Target: mitochondrial transcription factor A from Rattus norvegicus.

Target sequence: SSLGNYPKKPMSSYLRFSTEQLPKFKAKHPDAKVSELIRKIAAMWRELPEAEKKVYEADFKAEWKVYKEAVSKYKEQLTPSQLMGLEKEARQKRLKKKAQIKRRELILLGKPKRPRSAYNIYVSESFQEAKDESAQGKLKLVNQAWKNLSHDEKQAYIQLAKDDRIRYDNEMKSWEEQMAEVGRSDLIRRSVKRPPGDISEN

Starting minibinder sequence: MAYTEDELKKMLLKEFREDYSDFIESAEERGAEIDFSLINEMEKVLLEFYLNPDATEEDAFDKMLEIAGENEVLQELADFFYYLMPENKFE

Here is the predicted structure of the unmutated complex.
């Protein structure tokens, strides 16, 4: 229900701030990328006095109340079949959000970083040496160089990727053992067997 | 006059697509098969990164790698987007 009938959620306090500031930034920097301007606006938001942020928070709270009333009214007009469809969509969104929260939790618990590919290793080593003023230009040059590497030249990076896979496997074993010890066996990959003698998760 | 959320998203999506157009050309020259539905999912991650003040480049990168799975070309695209993202959007 992204278009038409279902009420739209109000913009967050930050998003409202960003959409208000962007025209001013574009006027001052007409040639700058929007992503760069949004970064500057994010920095401005971080430094905004709390009293000013509260104005945006009050606007959001008021709009949220109106939104909740509109959703309730919208649902009153739906057939049971339409309500079931809406609930299915809401369930899918909740599952997606739950996965995102779990992913953030894994980062905080120190889950090892994924193994890097041969390409990723090449880019990380080559990017700083590329001669271009923009990141996009540097990556274009590095991509062309990667494309032109011979099989033999790529073998060094393939070996580094294999070594990084070994690093990842070793770190994951250690991390998963730590997760089991602290009662978080729910975070262990399904194909990893528990140590012999593990009785329960009390 | 303030932009709408939809206008901002459109501007960012246009920028992302212009940024990765050369990547797609290069991948196709190598004979890679491109799954644009997964690229669209990565675009949503990028939108979240820029439009959510709490989003981080590391979280966005990890999400894009999860979308890529074992597909090497998509892993390379995630790396490409990662190097385009600022390390700290508050600097």
């Amino acid at each position: 229900s992204s278009l038409g009938n279902y009420p739209k959620k109000p913009m967050s306090s930050y998003l409202r701030f960003s959409t208000e500031q962007l025209p001013k930034f574009k006027a001052k920097h007409p040639d700058a990328k929007v992503s760069e301007l949004i970064r500057k606006i994010a920095a401005m938001w971080r430094e905004l006095p709390e009293a000013e942020k509260k104005v945006y928070e009050a606007d959001f709270k008021a709009e949220w109340k109106v939104y909740k009333e509109a959703v309730s009214k919208y649902k009153e007009q739906l057939t049971p079949s339409q309500l079931m469809g809406l609930e299915k969509e809401a369930r899918q969104k909740r599952l997606k959000k739950k996965a995102q929260i779990k992913r953030r939790e894994l980062i905080l618990l120190g889950k090892p970083k994924r193994p890097r590919s041969a390409y990723n290793i090449y880019v990380s080593e080559s990017f700083q040496e590329a001669k271009d003023e923009s990141a996009q230009g540097k990556l274009k040059l590095v991509n062309q160089a990667w494309k032109n590497l011979s099989h033999d030249e790529k073998q060094a990076y393939i070996q580094l990727a294999k070594d990084d896979r070994i690093r990842y496997d070793n770190e994951m074993k250690s991390w998963e053992e730590q997760m089991a010890e602290v009662g978080r066996s729910d975070l262990i990959r399904r194909s990893v067997k528990r140590p012999p003698g593990d009785i329960s998760e009390n | 006059m303030a932009y709408t959320e939809d206008e901002l998203k459109k501007m960012l999506l246009k920028e992302f697509r212009e940024d990765y157009s050369d990547f797609i050309e290069s991948a196709e020259e190598r004979g890679a098969e491109i799954d644009f539905s997964l690229i669209n999912e990565m675009e949503k991650v990028l939108l979240e990164f820029y439009l959510n003040p709490d989003a981080t480049e590391e979280d966005a990168f990890d999400k894009m790698l999860e979308i890529a799975g074992e597909n090497e070309v998509l892993q390379e695209l995630a790396d490409f987007f990662y190097y385009l993202m600022p390390e700290n959007k508050f600097e």

However plausible they seem, all structures and binding effects here are computed predictions, not measurements.

## Variant 1: Helices 1 and 2

What does E15D+D22G+N40D do to the starting binder, our first parent?

Prediction: It ranks worse, so the parent stays. The shorter D15 keeps its hydrogen bonds to target V34 and S35, but G22 gives up contact with target K140. Binder position 40 has no steady partner either way. The pose shifts, and salt bridges to target K8 and K147 disappear. No single replacement can be blamed.

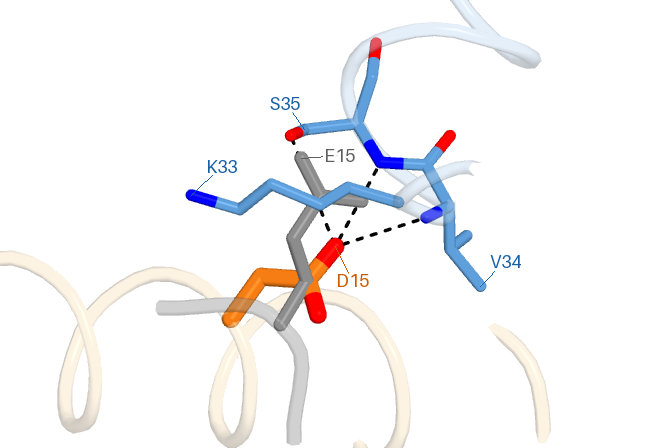
E15D beside target K33, V34 and S35, with the old side chain gray, the new one orange and target residues blue. Only one of the repeated predictions is pictured each time, with dashes for its possible hydrogen bonds; the text counts only contacts that most of the models share.

## Variant 2: A longer acid

Does the extra methylene of D59E matter in helix 3?

Prediction: Affinity is expected to stay about the same, and the parent is retained. Both acids form a salt bridge with target R104, and glutamate also rests against it. The pairing appears to tolerate either length.

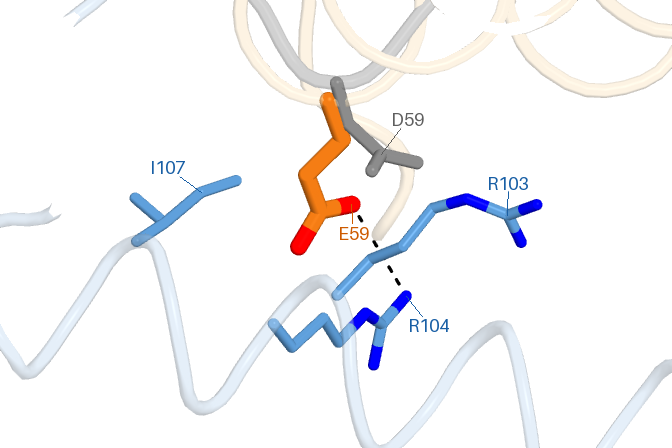
D59E with target R103, R104 and I107.

## Variant 3: Proline in the tail

What follows when K89P puts a rigid residue in the binder's C-terminal loop?

Prediction: The variant ranks level with the parent and is set aside. K89 has no steady partner, whereas P89 meets target A42 and hydrogen-bonds through its backbone to target R46. Added contacts need not mean a better design.

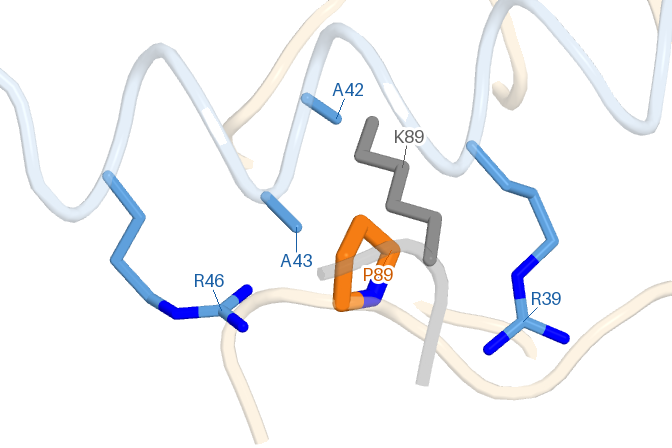
K89P near target R39, A42, A43 and R46.

## Variant 4: A charge in a loop

Does the target respond to A32D, just after binder helix 1?

Prediction: Binding is predicted to change little, so alanine stays. Neither side chain steadily touches the target, which probably explains why the added charge matters so little.

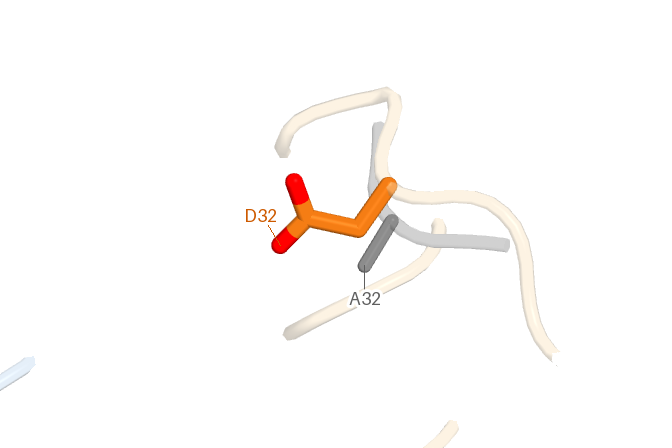
A32D, with no target residue close enough to draw.

## Variant 5: Helix 4 and beyond

E76D+Y83F+E87Q shortens an acid, removes a hydroxyl and neutralizes a charge. What is the net effect?

Prediction: It ranks slightly better and becomes the parent. D76 still lies against target Y119. F83 keeps target V123, S124 and L139 as neighbors, though not F127 in this model, and binder position 87 remains without a steady partner. Phenylalanine may suit this largely nonpolar patch, but the small gain belongs to the replacements as a group.

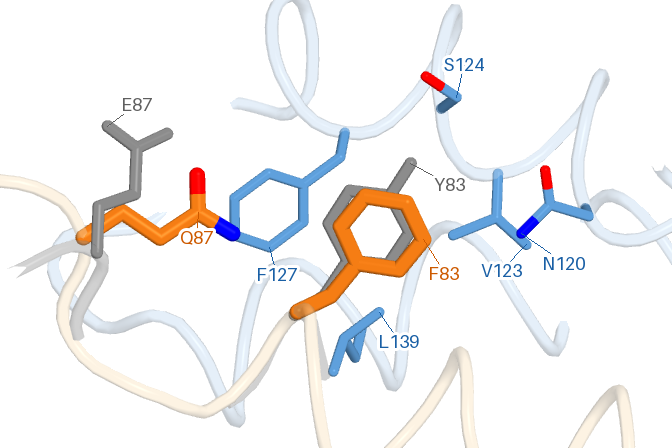
Y83F and E87Q with target N120, V123, S124, F127 and L139.

## Variant 6: Valine in helix 3

How does D62V, trading an acid for a branched hydrocarbon, fare?

Prediction: No appreciable change in affinity is expected, and the parent stands. D62 only grazes target R103, while V62 sits against it. Contacts elsewhere come and go, including a lost salt bridge to target K8, so gains and losses may cancel.

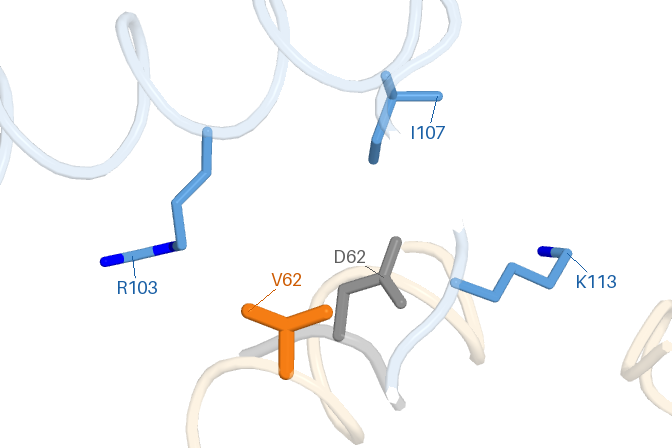
D62V beside target R103, I107 and K113.

## Variant 7: Larger aromatics

What happens with L8W+D19Y+F90Y, which enlarges side chains in helix 1 and the tail?

Prediction: The combination is predicted to destabilize the complex greatly and is dropped. In the parent, L8 touches target I38, F90 touches target K40, and D19 forms a salt bridge with target K33 and a hydrogen bond with target Q136. The variant cannot be placed reliably, so its contacts are unknown. Crowding by tryptophan and loss of the acid are both plausible causes.

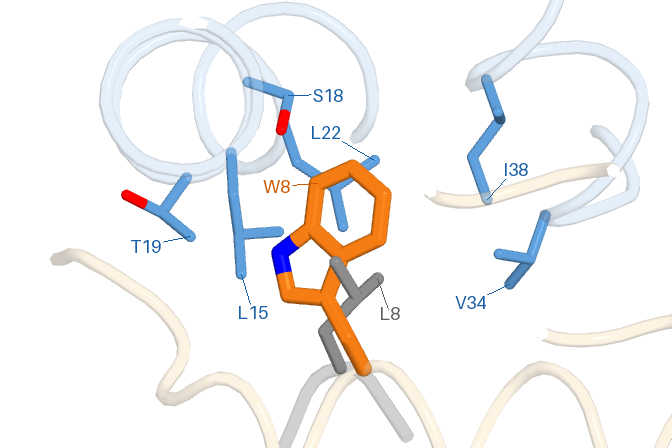
L8W among target L15, S18, T19, L22, V34 and I38.

## Variant 8: Exchanging acids

How does the binder fare when E15F+D19L+D79Y swaps acids in helices 1 and 4 for more hydrophobic residues?

Prediction: It ranks far worse, leaving the parent in place. The parent's E15 and D19 both pair with target K33, and E15 accepts hydrogen bonds from the backbone of target V34 and S35. Binder D79 hydrogen-bonds to target N120. No trustworthy pose emerges, but phenylalanine and leucine cannot supply such polar bonds, which may account for the decline.

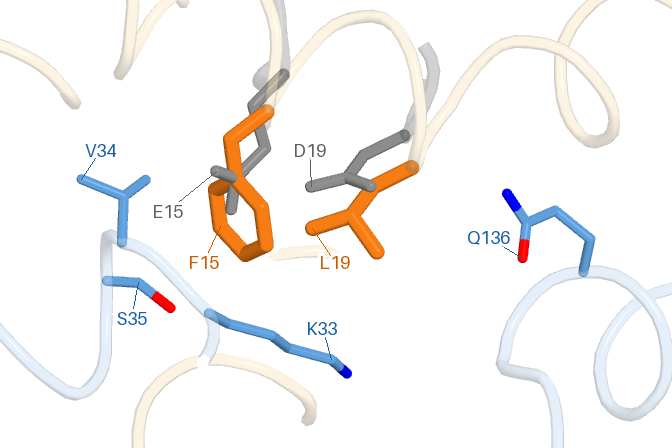
E15F and D19L with target K33, V34, S35 and Q136.

## Variant 9: Helices 3 and 4

Where does D62N+D76E+L84F rank?

Prediction: It ranks worse than the parent and is discarded. N62 gains a hydrogen bond to target R114, but E76 only brushes target Y119. F84 keeps leucine's contact with target L139 while losing target A135. The whole pose also moves, breaking the salt bridge to target K8, so the cause is hard to localize.

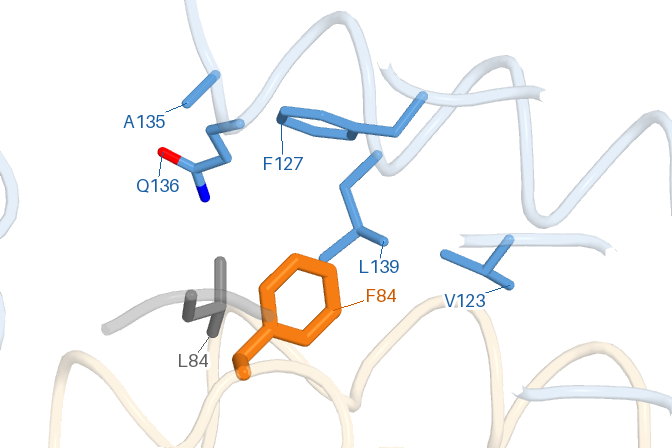
L84F near target V123, F127, A135, Q136 and L139.

## Variant 10: Polar residues near both ends

What should we expect from T4S+L12H+F90E?

Prediction: It is expected to reduce affinity sharply, and is not kept. In the parent, T4 skims target T19, L12 in helix 1 nestles against target V34 and S35, and F90 meets target K40. The variant's placement is too uncertain to interpret. Losing nonpolar packing at binder position 12 or 90 could be responsible.

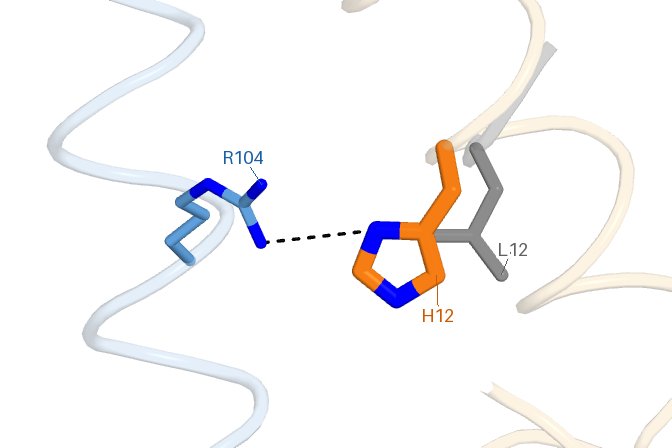
L12H with target R104, the old binder laid onto the new pose.

## Variant 11: Tyrosine in helix 4

What does L84Y do on its own?

Prediction: It is predicted to boost binding, and this variant becomes the parent. Leucine touches target A135 and L139, whereas tyrosine lies against target Q136 and L139. A ring with a polar tip may suit this boundary between a hydrocarbon side chain and an amide. The earlier L84F came with other replacements, so it does not prove that the hydroxyl makes the difference.

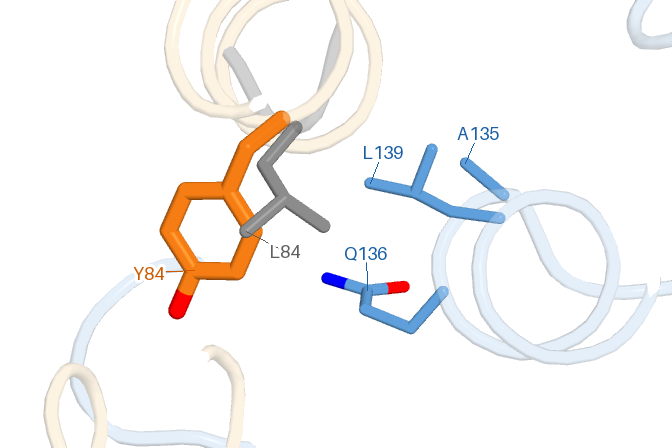
L84Y beside target A135, Q136 and L139.

## Variant 12: Familiar replacements combined

How does E15D+D76E+K89P behave in this parent?

Prediction: The ranking hardly moves, and the parent is unchanged. Despite a shifted pose, D15 preserves the hydrogen bonds to target V34 and S35, suggesting that either acid can serve there. E76 loses aspartate's hydrogen bond to target S117 and loosens against target Y119. P89 gives up lysine's contact with target R39. The contacts do not clearly explain why these losses cost so little.

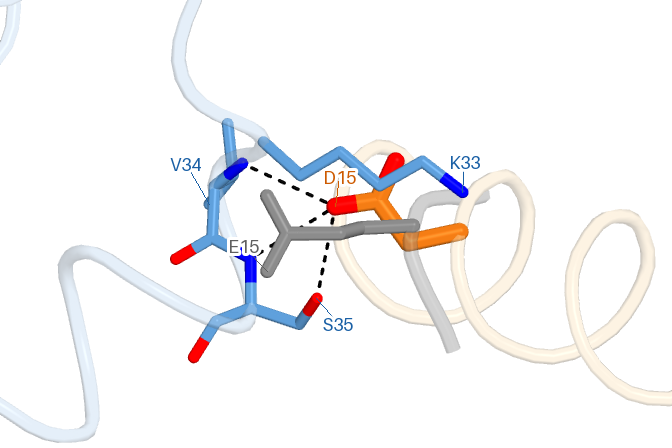
E15D with target K33, V34 and S35.

## Variant 13: Tryptophan in a loop

What comes of P53W, between binder helices 2 and 3?

Prediction: The replacement is predicted to stabilize the complex and is carried forward. Proline touches target Y14 and W45, with a backbone hydrogen bond to target R46. Tryptophan lacks that bond but spreads across target Y14, A42, W45 and R46. Its broad indole ring probably covers this partly aromatic surface more fully than proline can.

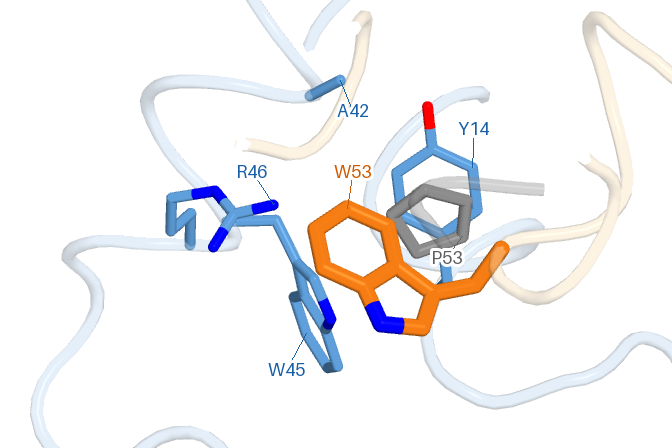
P53W with target Y14, A42, W45 and R46.

## Variant 14: Lysine in helix 3

Does F61K, from an aromatic ring to a positive charge, make a difference?

Prediction: It is predicted to diminish binding, so phenylalanine stays. Both residues are marginal to the interface, F61 grazing target R114 and K61 target N120. Yet binder D59, L65 and D76 lose their respective contacts with target R104, R114 and S117, although others form. The ring may support the binder's own fold, or lysine may be unwelcome near the target's arginines.

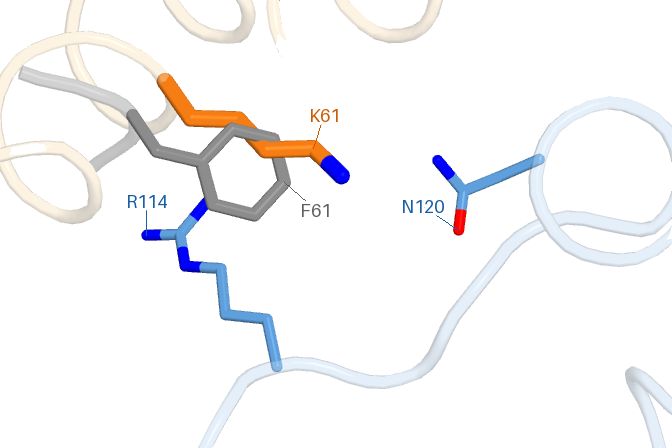
F61K near target R114 and N120.

## Variant 15: Neutral polar side chains

What is the effect of Y50T+D62Q+F83S, spread over helices 2, 3 and 4?

Prediction: A slight reduction in affinity is expected, and the parent remains. T50 loses tyrosine's contact with target S35, while Q62 settles against target R103. S83 scarcely reaches the target, where F83 covers its V123, S124, F127 and L139. The penalty is small for that much lost packing, perhaps because new contacts elsewhere compensate.

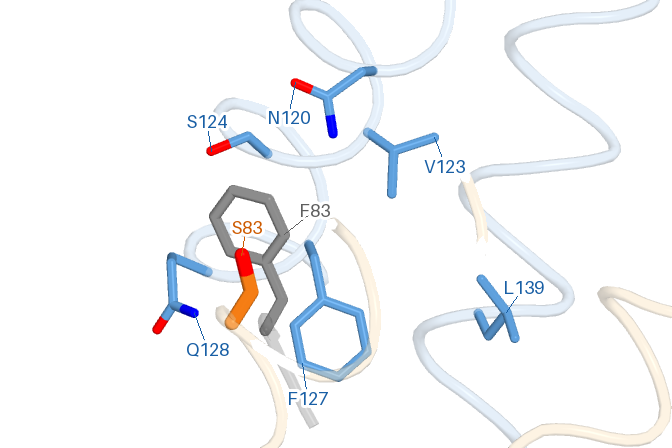
F83S with target N120, V123, S124, F127, Q128 and L139.

## Variant 16: Loop, helix 3 and tail

How does W53P+F61Y+E91Q compare with the parent?

Prediction: It ranks worse and is not adopted. Y61 adds hydrogen bonds to target R114 and N120, and binder position 91 stays at the fringe of target R46. P53, however, retains only target Y14 from the patch that tryptophan covers. Given the result for P53W alone, the reversal is the likeliest cause.

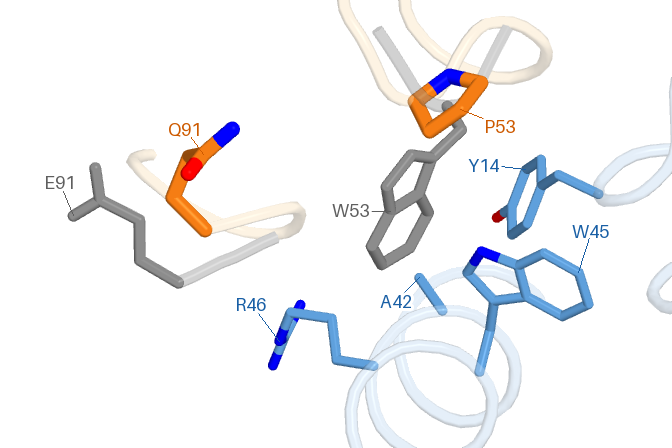
W53P and E91Q with target Y14, A42, W45 and R46.

## Variant 17: Aliphatic side chains

What happens when K63A+F80L+F83L puts alanine in helix 3 and leucines in helix 4?

Prediction: The set is expected to reduce affinity, so the parent is kept. A63 has only a glancing contact with lysine's partner, target Q100. L80 keeps target L139 but exchanges target N143 for Y119. L83 holds target V123 and F127 while losing S124 and L139. Leucines may fill this surface less well than rings do, though none of these replacements is tested alone.

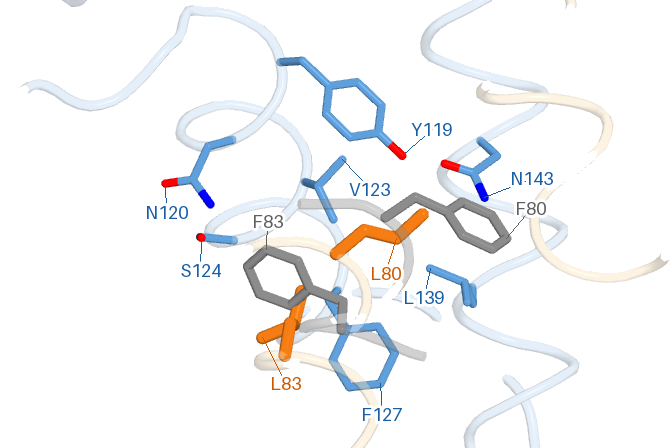
F83L and F80L among target Y119, N120, V123, S124, F127, L139 and N143.

## What the target wants

The best design overall is variant 13, which carries P53W+E76D+Y83F+L84Y+E87Q. It ranks far better than the start, and its interface is predicted with moderate confidence.

Final sequence: MAYTEDELKKMLLKEFREDYSDFIESAEERGAEIDFSLINEMEKVLLEFYLNWDATEEDAFDKMLEIAGENEVLQDLADFFYFYMPQNKFE

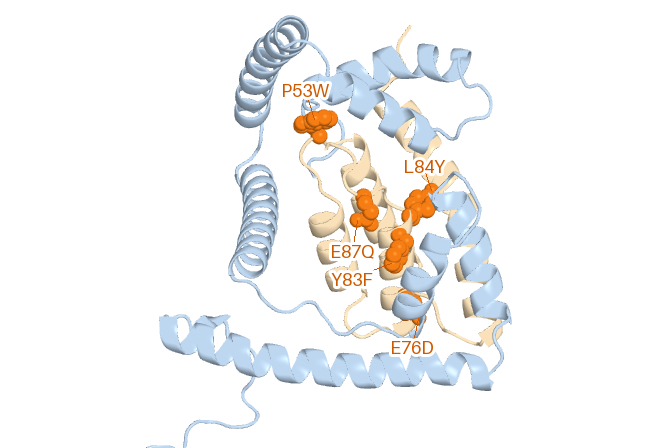
The whole final complex, with the target pale blue, the binder pale orange and side chains that differ from the start as orange spheres.

The predictions favor aromatic side chains on two target surfaces. Binder W53 covers target Y14, A42, W45 and R46, while binder F80, F83 and Y84 gather around target L139. W53 and Y84 have the firmest support, since each improves the ranking alone.

They also favor keeping acids opposite the target's positive charges and hydrogen-bond donors. Binder E15 engages the backbone of target V34 and S35, and binder D19, E29 and D59 pair with target K33, K147 and R104, respectively. Binder D76 and D79 serve the region around target R114, S117 and N120. Either acid appears acceptable at binder position 59, and probably at 15. Binder L8 and L12 provide nonpolar contact with target I38 and V34.

The predictions disfavor lysine at binder position 61. With less certainty, because the replacements come in groups, they also argue against making the interface acids hydrophobic, enlarging L8, making L12 or F90 polar, or shrinking the rings of helix 4.